# Fitting a Minibinder to an HPt Domain-Containing Protein

How does a small protein grip a surface that is partly oily and partly polar? The site on this target, an HPt domain-containing protein from Alphaproteobacteria, is largely helical and mixes isoleucine, leucine and methionine with aspartate, asparagine and serine. A binder has to cover the nonpolar groups without crowding them, and without stranding polar groups away from water or a partner.

Target sequence: MDSIEDSSSQIEDVIDKALRGLEDKKSALKAIRREAHSLKGTGGSYGYPMISSISHRLEDFLADEKELSAEVSHEIGVFLDRIREIARHGKEPSGEEATKLLRALPSRRPPPDISVNVVDVEVLLGVPSTVTAKIVRDILQNCGFRVVQATRLLDCFTVTYRSKPNAVIFSQTLDELSGADLARALGAMTATESIPAAVLTSFKLDHTALKSLPDSVSIIRLGKEHFDADMGNFLSRIDIKTS

The starting minibinder, 74 residues long: NIAALRKIKALRKQLKKLKKKLKKAKKKIKARADNGDGDDDEKAKDELKQIVLNIRIKLAKKRIARLEKALRSQ

Modelled complex:
Amino acid sequence: MDSIEDSSSQIEDVIDKALRGLEDKKSALKAIRREAHSLKGTGGSYGYPMISSISHRLEDFLADEKELSAEVSHEIGVFLDRIREIARHGKEPSGEEATKLLRALPSRRPPPDISVNVVDVEVLLGVPSTVTAKIVRDILQNCGFRVVQATRLLDCFTVTYRSKPNAVIFSQTLDELSGADLARALGAMTATESIPAAVLTSFKLDHTALKSLPDSVSIIRLGKEHFDADMGNFLSRIDIKTS
Amino acid sequence: NIAALRKIKALRKQLKKLKKKLKKAKKKIKARADNGDGDDDEKAKDELKQIVLNIRIKLAKKRIARLEKALRSQ
């Protein structure tokens, strides 16, 4: 089984060849995505959950990119430097050090036509539907927020616990458990109880799946009539510190 | 508190700009509807802009209200 160091070196080789014009920049980006996904699984298998978390954020950072560029390549280097540092020392940071490491990593780049100032606020979007996720992500980025995404319930839990995003939005339908179940679980944990959580739903408010939600969990209704107000109300819960 | 008043002033300036952009976006959406034949992708982009502007206006208004409430309770 290839080592974490070998995968990191593979990514660097792909970058070097692409920037020298020896490989197609779209194909290079696709290869790097595959290696990032592999590192996420390999880090977990070797008992390095932080390498797995860094690799998830690299995968997320690359998700909207169309082709490799010099700027994107430089930012990939930030992720690789952290992965190699952990692999060489055989020890991972924990607690606040781990959170600081993850929060300092590059986030999804906003579309180039966005003219809003990006604030130092991160939102985790746990929405498996690619169409719904794109709509909500575009709205959040156009509002100036950084977005991190996950499509699996356990990934949503892990990102929340380790990265401490400023807010989380979960689809009511996630995978084996609901976004409502995840929001309840996070509210019961001291480590995550202070993070504003919302459930994104197409259901009516009297739906049984939404019953018993704690008052602290916001509901964001999909559909033109309510969405703007529900999202605006939820996002206003984020404590934005500005100078 | 001078810091809070400066934040309110900046947010009110931002709110004015956002309302102006929303008026433009609504006008563009109306013009496309009056022509009756819009590209589905262009329609979706214009609707997204309106949604974003509505949310940003709401956020600015709520921040202003929260800051004003905090000043009154001092």

All structures and binding outcomes described here are computed, not measured. Each mutant is made from the running best and compared with it, beginning with the starting design. Residues numbered up to 74 are the binder's, and those above 100 are the target's.

## 1. L48Y

Does L48Y hurt binding?

Result: Yes, it is predicted to. In the binder's second helix, L48 rests against target I139. Tyrosine touches both D138 and I139, and hydrogen bonds to their backbone and to N142. These additions may not repay the cost of fitting a larger ring and stripping water from polar groups. Leucine stays.

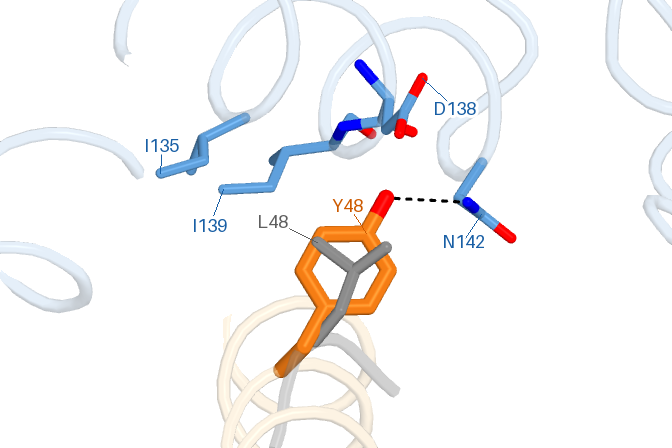
L48Y beside target D138, I139 and N142, with the old side chain gray, the new one orange and target residues blue. Each close-up shows one of several predicted models, with close polar atoms joined by dashes; the text goes by what most predictions agree on, which may be fewer bonds.

## 2. I51F

Is the I51F mutant a stronger binder than the running best, or a weaker one?

Result: A far weaker one, by prediction. I51, on the second helix, nestles against target I139, F227 and D228. With phenylalanine, the model finds no reliable bound arrangement. The rigid ring is probably too bulky for this space, and the mutation is dropped.

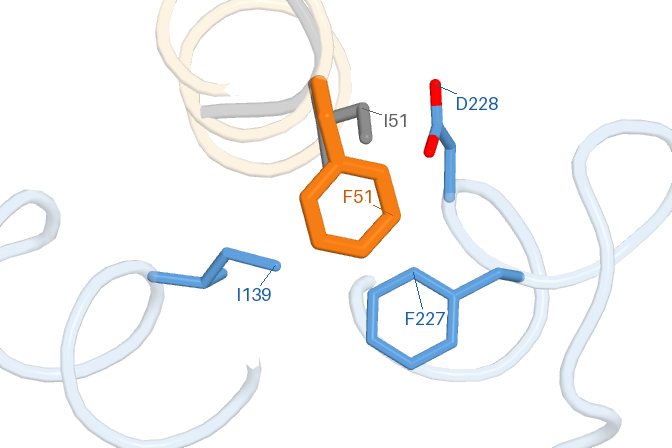
I51F laid onto the earlier design's pose, near target I139, F227 and D228.

## 3. I55L

Would I55L be worth keeping for binding purposes?

Result: No, predicted binding declines. I55 reaches from the second helix to target C143, D228 and M231, while the leucine mutant cannot be placed with confidence. The two side chains are equal in size and similarly oily, which suggests that the position of the branch matters.

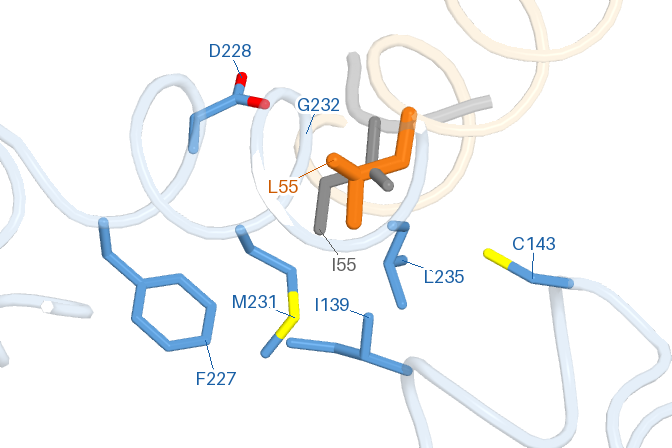
I55L among target C143, D228, M231 and G232.

## 4. K58N

Does K58N leave binding increased, decreased or unchanged?

Result: Essentially unchanged in the prediction. Lysine and asparagine both lie against target G232 from this second-helix position. Elsewhere, binder E47 loses its salt bridge to target K224, and binder R56 parts from target V116, hinting that neither contact is essential. With no gain, K58N is set aside.

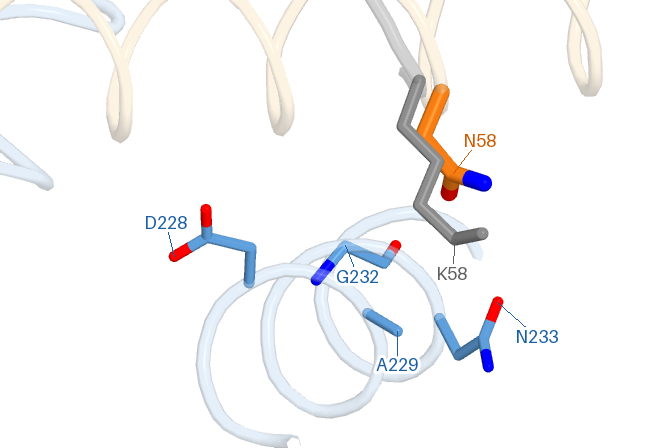
K58N opposite target A229, G232 and N233.

## 5. I55R

What is the likely consequence of I55R for target engagement?

Result: Much weaker engagement is predicted. Isoleucine's fit against target C143, D228 and M231 gives way to an uncertain placement. Although arginine could in principle pair with the aspartate, its long, charged side chain seems badly suited to this partly nonpolar spot. I55 remains.

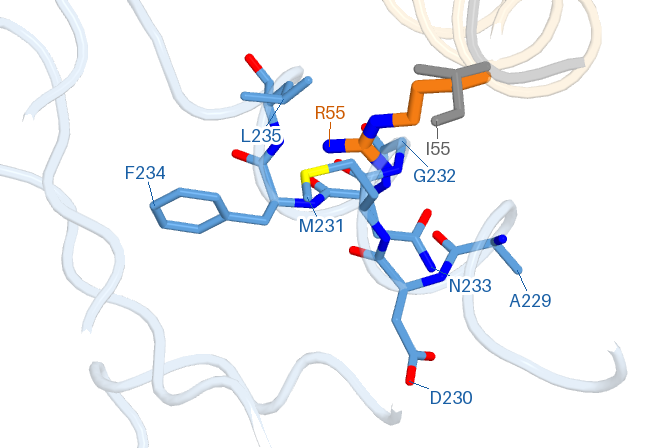
I55R superimposed on the earlier design's pose, with target M231, G232 and L235.

## 6. R63E

Does R63E harm binding?

Result: Yes, computed binding suffers. R63, late in the second helix, only grazes target I240 and T242, and glutamate makes no lasting contact. So faint a contact explains little. Reversing the charge may be unfavorable near acidic target residues such as D239. The mutation is discarded.

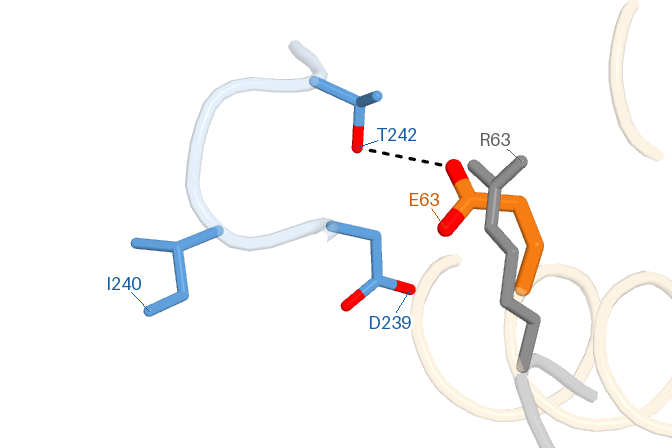
R63E near target D239, I240 and T242.

## 7. V52H

Which better describes the V52H mutant, stronger or weaker than the running best?

Result: Weaker, according to the model. V52 on the second helix sits against target I139 and N142, whereas histidine yields no dependable bound structure. A larger, more polar ring may fit poorly where compact valine lies, and valine is retained.

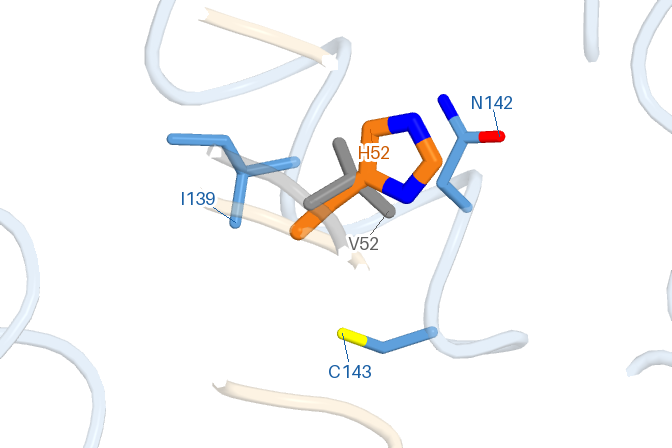
V52H facing target I139, N142 and C143.

## 8. V52L

If V52L were adopted, would it earn its place?

Result: No, binding is expected to decline. Leucine preserves the nonpolar character that valine presents to target I139 and N142, yet its placement is also uncertain. Together with V52H, this points toward a limit on size or shape, beyond any question of polarity.

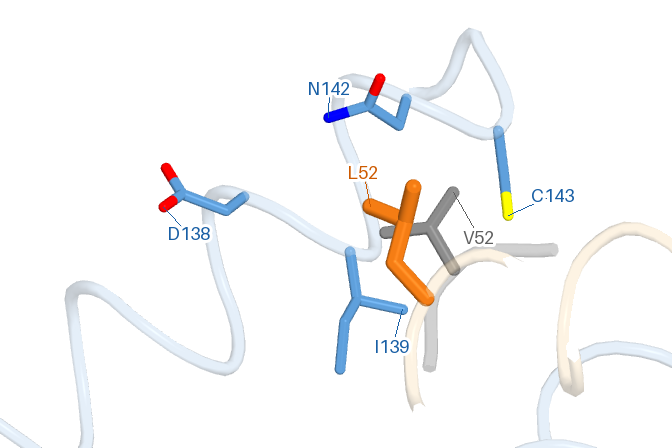
V52L alongside target D138, I139, N142 and C143.

## 9. N54Y

Is binding increased, decreased or unchanged by N54Y?

Result: Decreased, as computed. N54, on the second helix, hydrogen bonds to target D228. Tyrosine merely leans on that aspartate, and the binder also loses the contacts of E47 with target K224, V52 with I139, and R56 with V116. The missing hydrogen bond, a nudged helix or both could be responsible. N54 is kept.

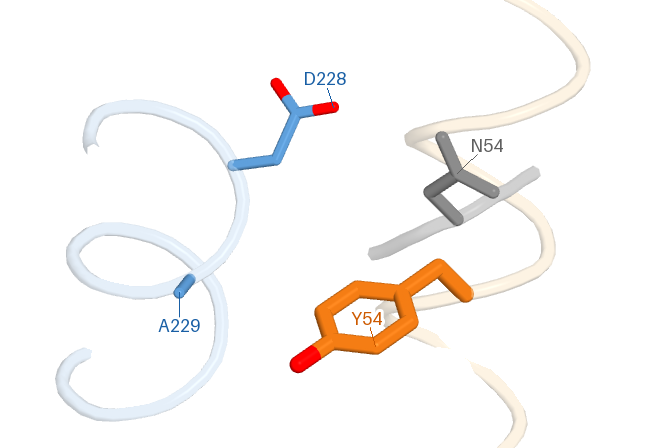
N54Y next to target D228 and A229.

## 10. R63Q

What would you predict R63Q does to target engagement?

Result: Probably nothing, as modelled binding is about the same. Glutamine gives up arginine's light touch on target I240 and T242, while binder I55 picks up target G232. A positive charge at position 63 thus appears dispensable. The starting design is still the running best.

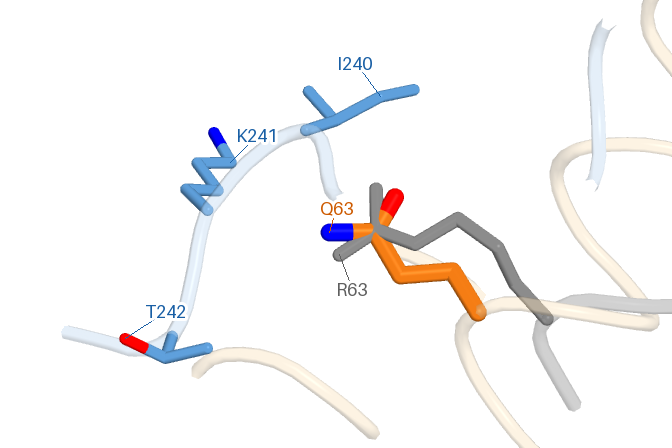
R63Q with target I240, K241 and T242.

## 11. R56Q

Does R56Q hurt the binder's hold on the target?

Result: Yes, the predicted hold is weaker. R56 extends from the second helix to lie against target V116 and C143, and the glutamine mutant has no well-defined placement. Arginine offers a long stretch of carbon as well as a charge, and glutamine may lack the reach. R56 stays.

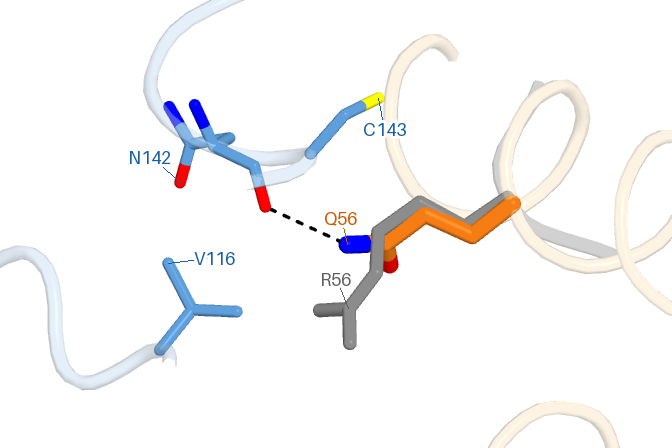
R56Q near target V116, N142 and C143.

## 12. R63K

Does R63K make a stronger binder than the running best, or a weaker one?

Result: A stronger one, by prediction. Lysine keeps the positive charge in a smaller group and skims target I240 and T242 just as arginine does, so the contacts do not explain the gain. This mutant becomes the running best.

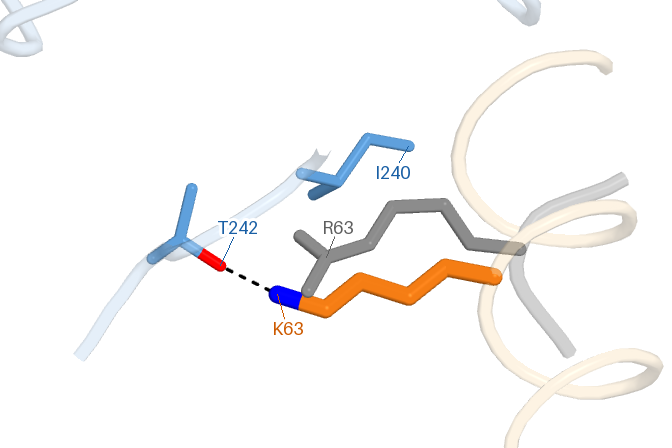
R63K beside target I240 and T242.

## 13. L59I

Would L59I be worth adopting for the sake of binding?

Result: Yes, predicted binding improves. On the second helix, L59 meets target F145, L235 and S236, and isoleucine trades F145 for G232. Binder V52 gains contact with target C143, I55 with D228, and K58 with A229. Binder E47 loses its salt bridge to K224, and K58 a hydrogen bond to N233.

Branching nearer the backbone may let the binder settle more snugly along the target helix. L59I joins R63K in the running best.

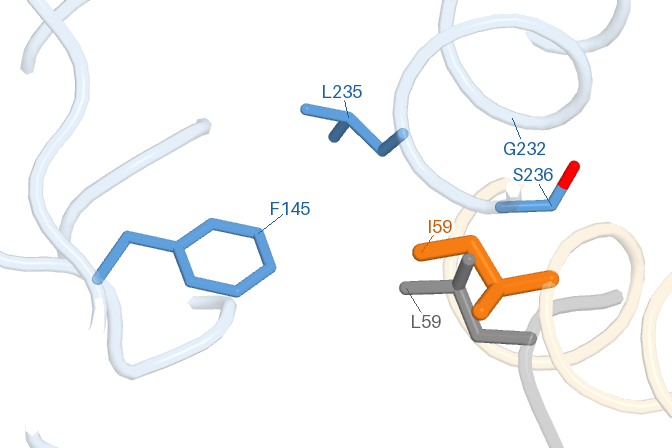
L59I among target F145, G232, L235 and S236.

## 14. K7R

How would you classify binding after K7R: increased, decreased or unchanged?

Result: About unchanged in the model. K7, in the binder's first helix, touches target T242. Arginine hydrogen bonds to T242 and to the backbone of I240. Near the end of the target chain, such bonds may do little more than replace bonds to water. K7R is not carried forward.

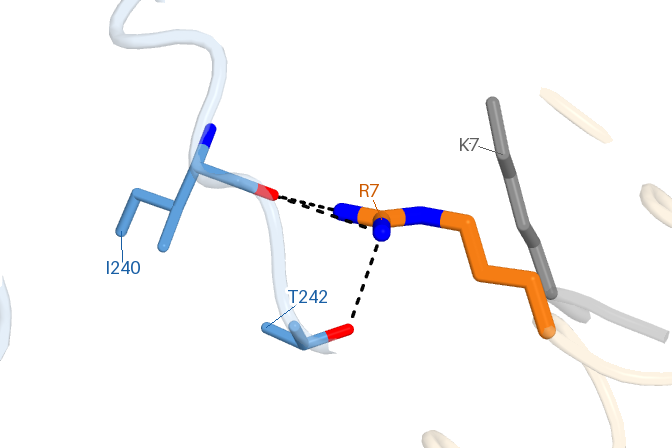
K7R alongside target I240 and T242.

## 15. K63N

What is K63N likely to mean for target engagement?

Result: No real change is expected. In the running best, K63 now rests on target S236, which asparagine only brushes. Binder I59 and R66 also lose contact with that serine, including a hydrogen bond from R66. The contacts leave it unclear why this costs so little. K63 remains.

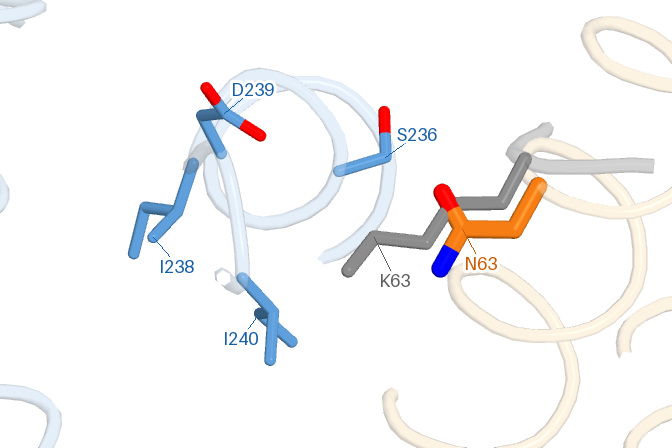
K63N near target S236, I238, D239 and I240.

## 16. K58V

Does K58V hurt binding?

Result: No, it is predicted to help. K58 lies across target A229 and G232, while valine touches only G232, and binder I55 loses contact with target C143. Glycine has no side chain, so a short, nonpolar residue may cover it more cheaply than lysine or the asparagine tried earlier. K58V is carried forward with L59I and R63K.

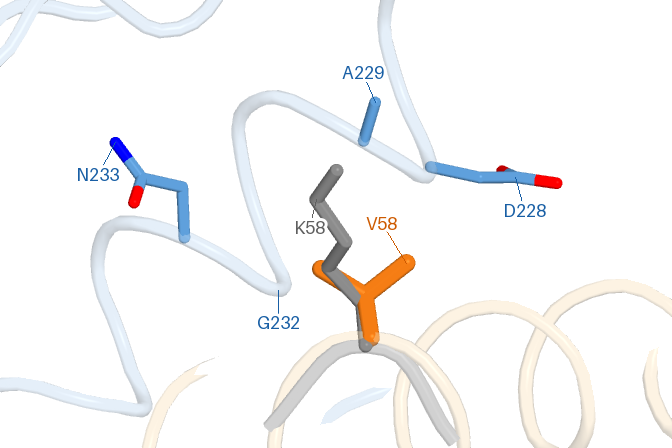
K58V opposite target D228, A229, G232 and N233.

## 17. I55T

Is the I55T mutant better described as stronger or weaker than the running best?

Result: Far weaker, as modelled. I55 contacts target D228 and M231, and threonine keeps M231 but exchanges D228 for I139. Binder I51 gains target F227, while binder K45 loses its salt bridge to target D113. Threonine branches like isoleucine but is smaller and bears a hydroxyl. Alongside the leucine and arginine mutants, this suggests that both shape and nonpolar bulk matter. I55 is retained.

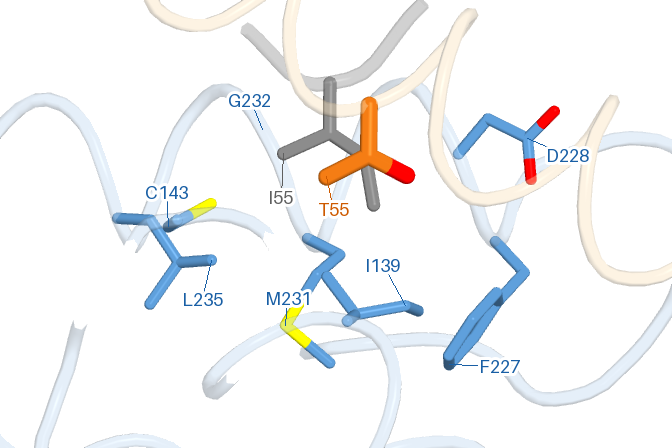
I55T surrounded by target I139, F227, D228 and M231.

## 18. L48Y

Would L48Y be worth keeping on the present running best?

Result: No, predicted binding falls steeply. L48 now lies against target D138 and I139. Tyrosine makes only glancing contact with these and I135, without the hydrogen bonds it forms in the starting design. The intervening mutations may have left the ring less room to settle.

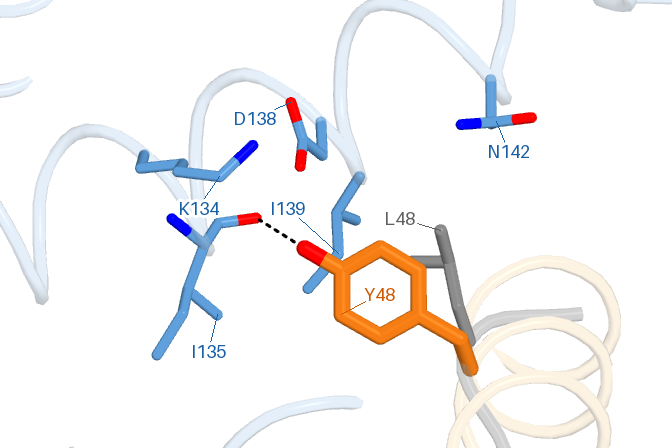
L48Y near target I135, D138, I139 and N142.

## The overall best design

The best design combines K58V, L59I and R63K. It is predicted to bind far better than the starting design, and its interface is modelled with confidence.

Final sequence: NIAALRKIKALRKQLKKLKKKLKKAKKKIKARADNGDGDDDEKAKDELKQIVLNIRIVIAKKKIARLEKALRSQ

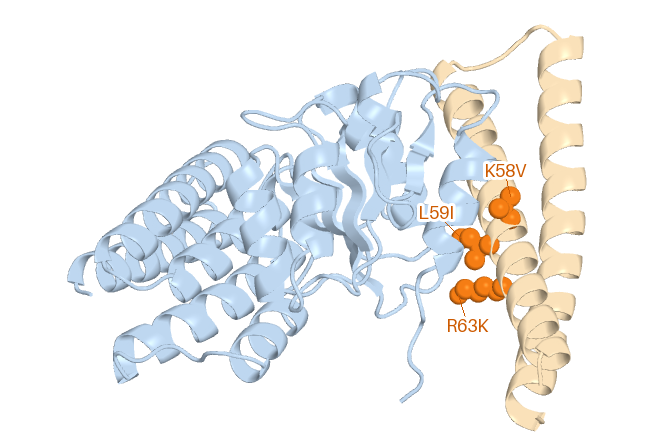
The whole final complex, with the target pale blue, the binder pale orange and the side chains changed by K58V, L59I and R63K as orange spheres.

## What this target wants from a binder

The predictions favor a helix with a stripe of branched, nonpolar side chains. Binder L48, I51 and V52 gather around target I139, I55 meets D228 and M231, V58 covers G232, and I59 spans G232, L235 and S236. Exact shape appears to count: isoleucine is preferred to leucine at 55 and 59, and valine to leucine at 52.

Polar residues border this stripe. The predictions favor keeping binder N54, which hydrogen bonds to target D228, and the long R56. At position 63, lysine is preferred to arginine, though asparagine does about as well as lysine. Binder K45 pairs with target D113, K62 lies against N233 and S236, and R66 hydrogen bonds to S236, but no mutant tests these residues directly.

The predictions disfavor the aromatic rings tried at 48, 51, 52 and 54, a charged or polar residue at 55, and a negative charge at 63. Extra hydrogen bonds alone bring no computed gain here, and the modelled site seems to reward compact, closely fitting nonpolar side chains more.